Designing a minibinder against shikimate kinase

The target is shikimate kinase from Lachnospiraceae: MLNKKIILCGFMASGKTTVGRALAKEINTHYIDTDELLIEAYEMDIPTIFTKHGEDYFRDLEHETAKKVSEMPAGVISTGGGMLTFDRNGEVLKKGGTIICLVRDFDKIYEDLLSDTNRPLARDKSKEELKQMYDMRILKYQKYADYTVENNGSIEDCVKKIISIIDGN

The starting design is a helical minibinder of 86 residues: SSEDESRIFSLFLRIYLKVFKFARESSISEEDISEFQSDLFELYELLRDFFEEKEDRLFFFKAIAAELKNPELKAIAESFIRRVEQ

The site spans two helical stretches of the target, Leu37 to Tyr42 and Tyr57 to Val69, along with strand residues Tyr31 and Ile32 and nearby loops. Nonpolar residues such as Leu37, Leu61 and Met72 mix with charged ones such as Glu40, Glu64 and Lys68. The binder lays its first helix across this surface.

All structures and binding effects described here are computed predictions, not experimental measurements. Each variant is compared with the parent, the best design up to that point.

What does Lys21Pro do in the first helix, where the lysine rests against the target's Tyr42? It is predicted to weaken binding, and the binder can no longer be placed reliably. Proline lacks a backbone amide hydrogen and probably disturbs the helix.

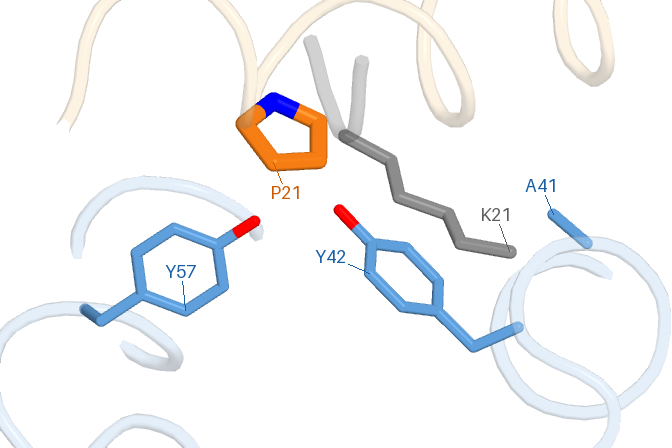
Lys21Pro near target Ala41, Tyr42 and Tyr57, with the old side chain gray, the new one orange and target residues blue. The close-ups each come from a single predicted structure, whose polar contacts are dashed; the text counts only contacts that most of the models share.

How does Phe9Leu fare, replacing a first-helix ring that lies on the target's Met72 and Pro73? Predicted affinity is about unchanged, so the parent stays. Leucine reaches the same residues, suggesting that an aliphatic side chain can also cover this patch.

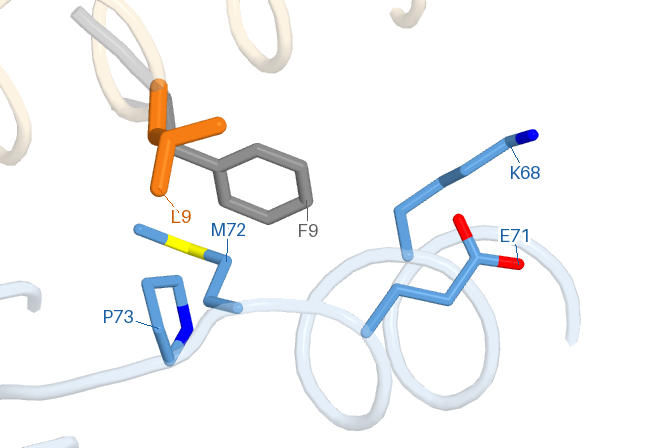
Phe9Leu beside target Met72 and Pro73.

In the binder's second helix, Glu35 sits near the like charge of target Glu43, so what follows from Glu35Thr? The variant scores level with the parent and is set aside. Threonine makes no lasting contact, while binder Leu13 picks up target Met72. Any repulsion here seems to cost little.

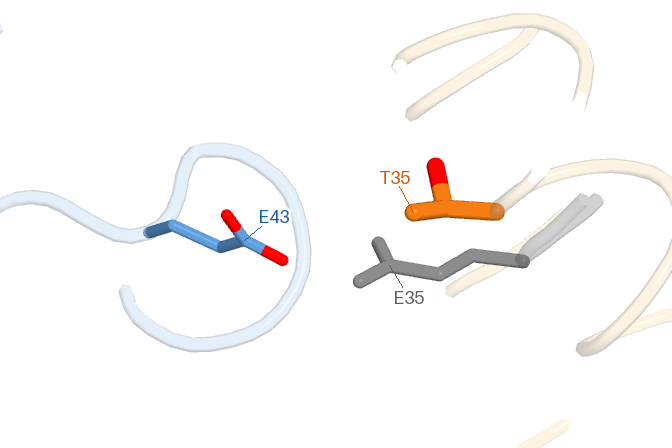
Glu35Thr and target Glu43.

What about Arg14Asn, at a first-helix arginine that leans on target Glu40 and forms a salt bridge with it? The mutation is expected to hurt, and no dependable binding arrangement emerges. Asparagine offers little nonpolar surface and is a poor helix former, either of which could be responsible.

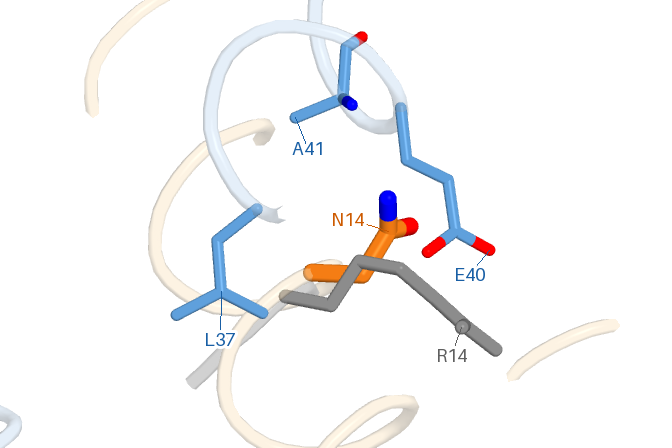
Arg14Asn near target Leu37, Glu40 and Ala41.

What happens with Ser2Ala, at the start of the first helix, where serine has no consistent partner? Predicted binding stays much the same, and serine is retained. Alanine meets target Asn28 and Thr29, and binder Leu13 reaches target Met72, but these contacts apparently add little.

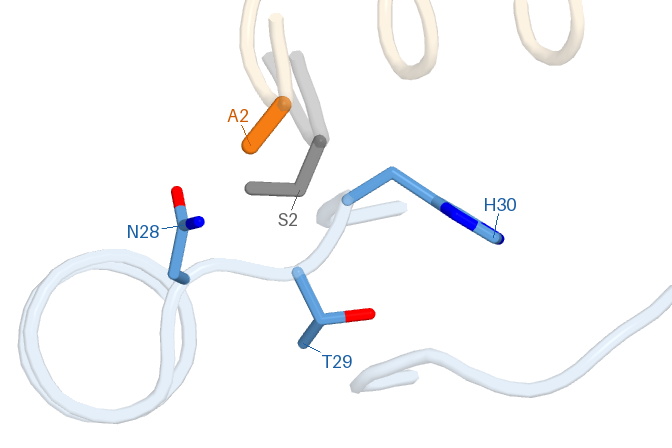
Ser2Ala near target Asn28, Thr29 and His30, with the old binder laid onto the new pose.

How does Phe9Tyr affect the ring lying against target Met72 and Pro73? Predicted affinity increases, and this variant becomes the parent. Tyrosine keeps those contacts, binder Ser6 gains a hydrogen bond to the backbone of target Tyr31, and binder Leu13 touches Met72. The helix may settle more favorably, though the contacts show no direct role for the new hydroxyl.

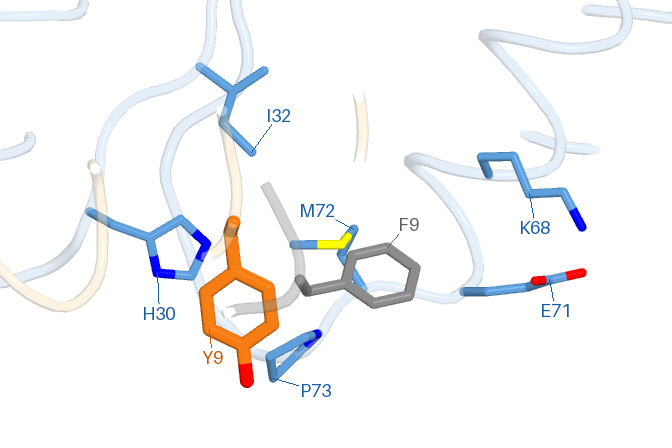
Phe9Tyr among target His30, Ile32, Met72 and Pro73.

Midway along the first helix, Leu13 nestles among target Ile32, Leu37, Lys68 and Met72; what does Leu13Tyr bring? The variant is expected to be a much weaker binder, and its placement becomes uncertain. A larger ring with a polar tip probably fits this mostly nonpolar hollow less well.

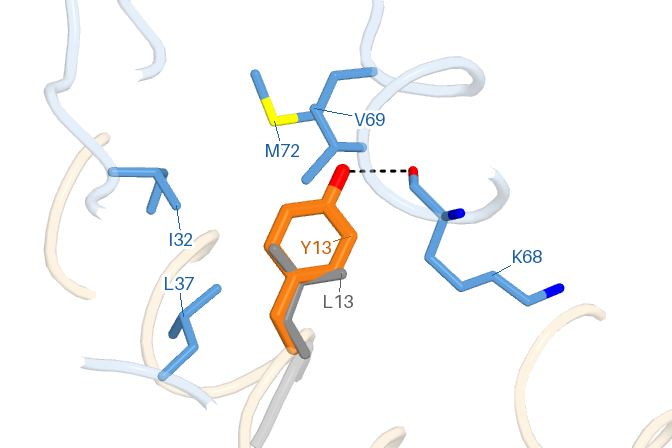
Leu13Tyr among target Ile32, Leu37, Lys68, Val69 and Met72.

What comes of Leu17Met + Arg24Glu, where the first helix's leucine touches target Leu37, Leu38 and Ala41, and its arginine touches target Tyr57? Together they are predicted to weaken binding. Met17 contacts Ala41 and target Leu61, while Glu24 stays on Tyr57. The binder shifts, gaining contacts with target Lys68 and the Tyr42 backbone but losing hydrogen bonds to target Asn28 and Tyr31. That trade may explain the decline, although neither mutation can be blamed alone.

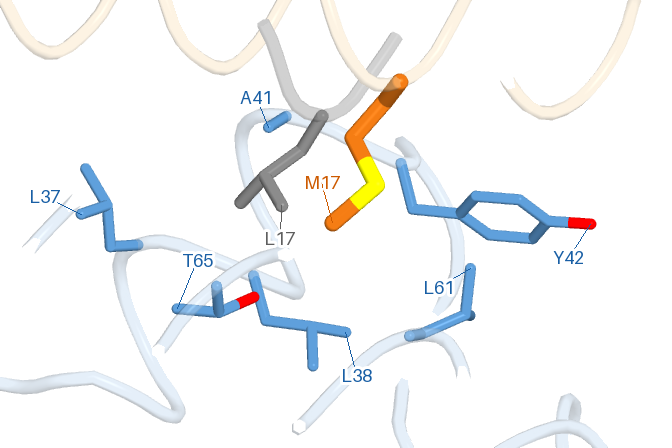
Leu17Met near target Leu37, Leu38, Ala41 and Leu61.

What is the effect of Glu67Tyr in the third helix, where glutamate has no stable contact with the target? Predicted affinity decreases. Yet the tyrosine lies against target Lys68 and hydrogen bonds to it, and binder Tyr9 gains target His30. The contacts do not explain this result.

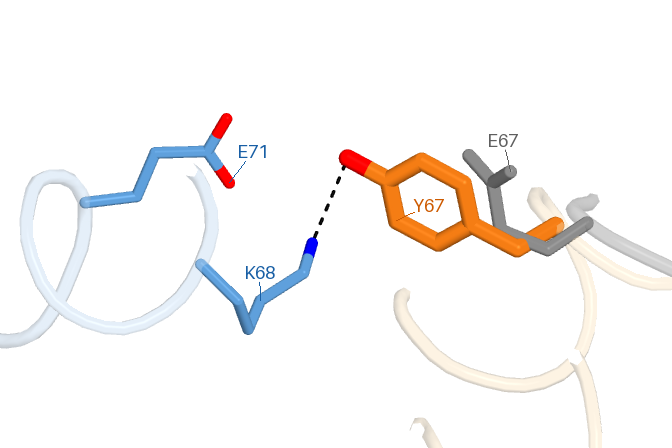
Glu67Tyr beside target Lys68 and Glu71.

How does Leu13Gln suit the space that leucine fills between target Ile32, Leu37, Lys68 and Met72? It scores far below the parent, with no trustworthy docked position. Burying a polar amide among nonpolar groups is likely costly.

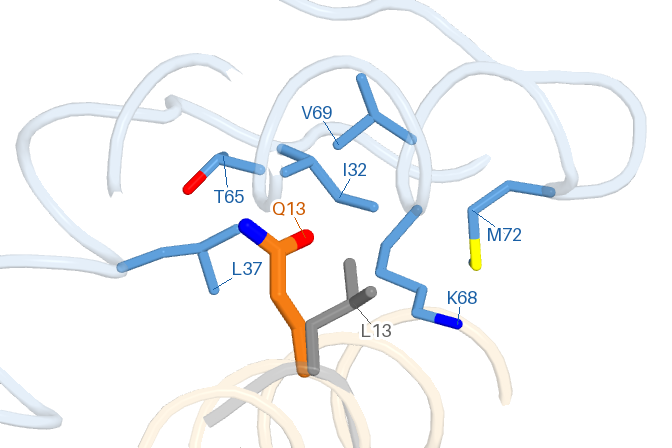
Leu13Gln near target Ile32, Leu37, Lys68 and Met72, with the variant laid onto the parent's pose.

In the first helix, Ser6 touches target His30 and bonds to the Tyr31 backbone, while Phe20 lies on target Tyr57, Asp60, Leu61 and Glu64. What does Ser6Thr + Phe20Trp do? The pair is expected to help greatly, and both are carried forward. Each new residue keeps the old partners. Binder Tyr9 gains target His30 and binder Phe12 gains target Met72, while binder Leu17 loses target Leu38. Larger side chains may fill the same spaces more fully, but their separate contributions are unknown.

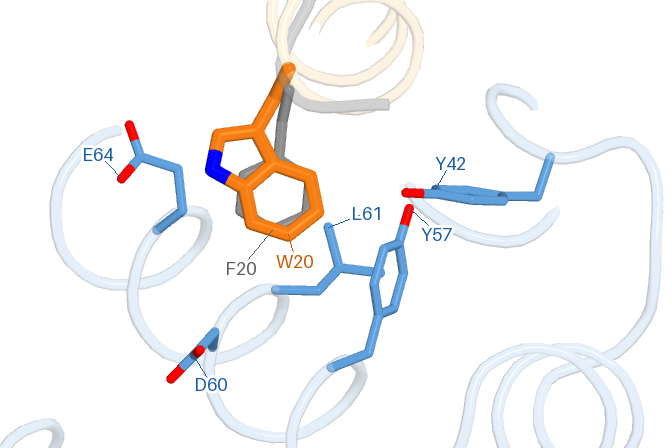
Phe20Trp against target Tyr57, Asp60, Leu61 and Glu64.

With binder Tyr9 now against target His30, Met72 and Pro73, what follows from Tyr9Arg? Predicted affinity decreases sharply, and the complex has no reliable arrangement. A flexible, charged side chain seems ill suited to a patch that accepts leucine, phenylalanine and tyrosine.

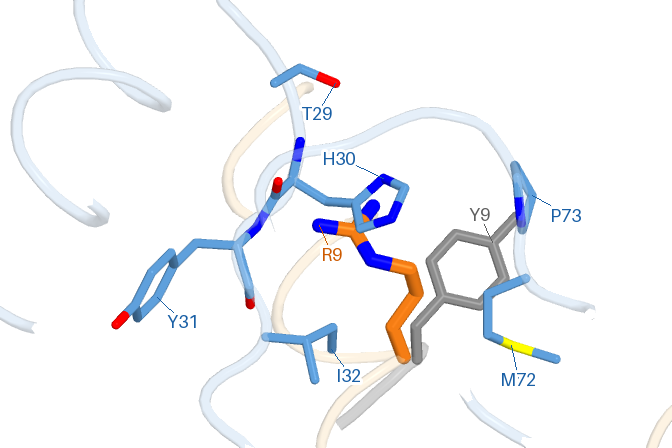
Tyr9Arg near target His30, Met72 and Pro73, with the variant laid onto the parent's pose.

What about Arg14Val, where arginine touches target Glu40 and Ala41 and still makes its salt bridge? This is predicted to strengthen binding considerably, giving a new parent. Valine contacts target Leu37 as well as Glu40 and Ala41. Binder Arg7 takes over the salt bridge, and binder Lys21 hydrogen bonds to the Ala41 backbone. Given the asparagine result, compact nonpolar packing appears to matter more here than charge.

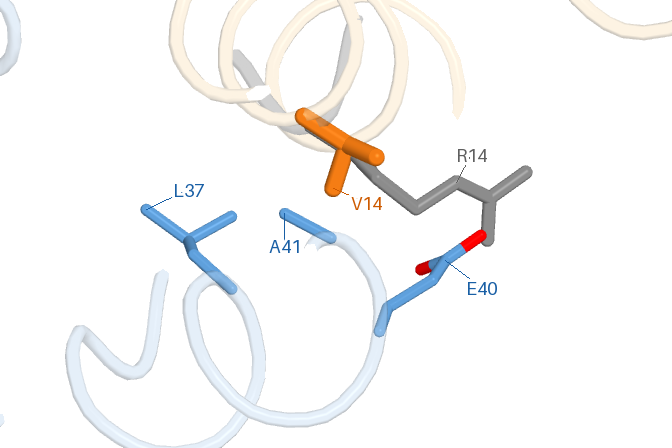
Arg14Val beside target Leu37, Glu40 and Ala41.

What does Ser34Ala change, at a second-helix serine with no regular target partner? The variant scores about even with the parent and is not kept. Alanine also stays clear of the target, which probably explains this, although binder Tyr16 loses its packing against target Glu64.

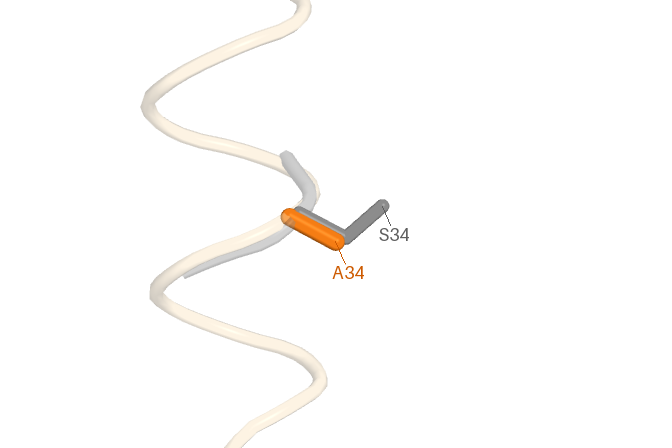
Ser34Ala, with no target residue close enough to be drawn.

How does Leu13Tyr behave in this newer parent, where leucine still meets target Ile32, Leu37, Lys68 and Met72? It is again expected to hurt, though less severely. Tyrosine keeps those partners and adds target Val69. Elsewhere, contacts form with target His30 and Leu38, but binder Ser2 and Tyr9 lose packing against target Asn28 and Pro73, respectively. The ring may fit only by nudging the helix aside.

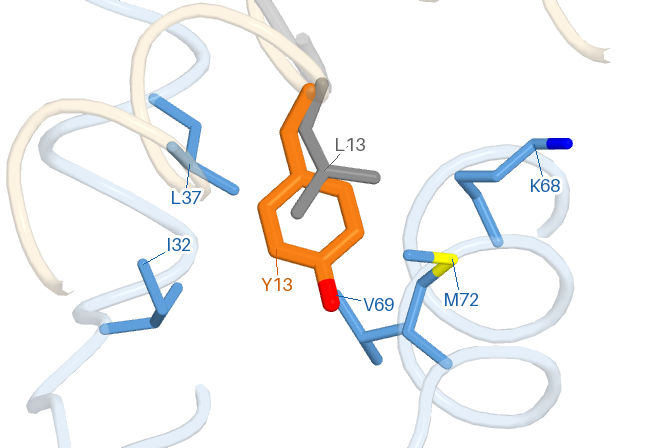
Leu13Tyr surrounded by target Ile32, Leu37, Lys68, Val69 and Met72.

What does Glu5Lys do, reversing a first-helix charge that only grazes target His30? Predicted affinity holds roughly steady, and the parent remains. Lysine likewise just brushes His30, so charge here seems unimportant.

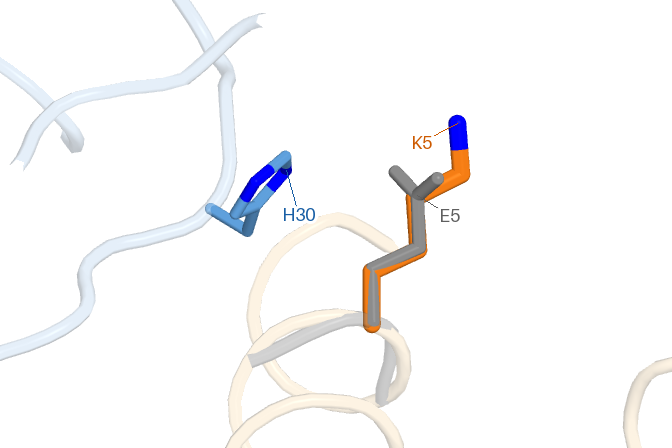
Glu5Lys near target His30.

The best design carries Ser6Thr + Phe9Tyr + Arg14Val + Phe20Trp and is expected to be a much stronger binder than the starting design: SSEDETRIYSLFLVIYLKVWKFARESSISEEDISEFQSDLFELYELLRDFFEEKEDRLFFFKAIAAELKNPELKAIAESFIRRVEQ

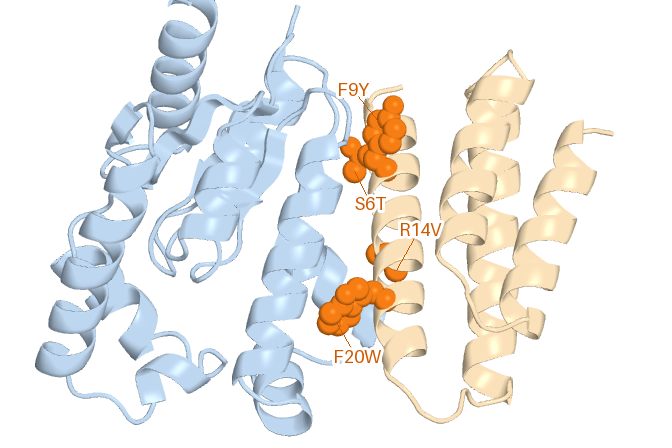
The final complex, with the target pale blue, the binder pale orange and side chains that differ from the start as orange spheres.

The predictions favor an interface carried by one face of the binder's first helix. At its center, they prefer leucine at position 13, against target Ile32, Leu37 and Met72, and a compact nonpolar valine at 14, with binder Arg7 pairing with target Glu40. Tyrosine is the best residue tried at 9, over target Met72 and Pro73. Threonine at 6, bonded to the target's Tyr31 backbone, and tryptophan at 20, over target Tyr57 and Leu61, are favored as a pair.

The predictions disfavor bulky or polar residues at binder position 13, arginine at 9, asparagine at 14, proline at 21, tyrosine at 67, and Leu17Met + Arg24Glu together. The mutations tried at peripheral positions 2, 5, 34 and 35 make little predicted difference.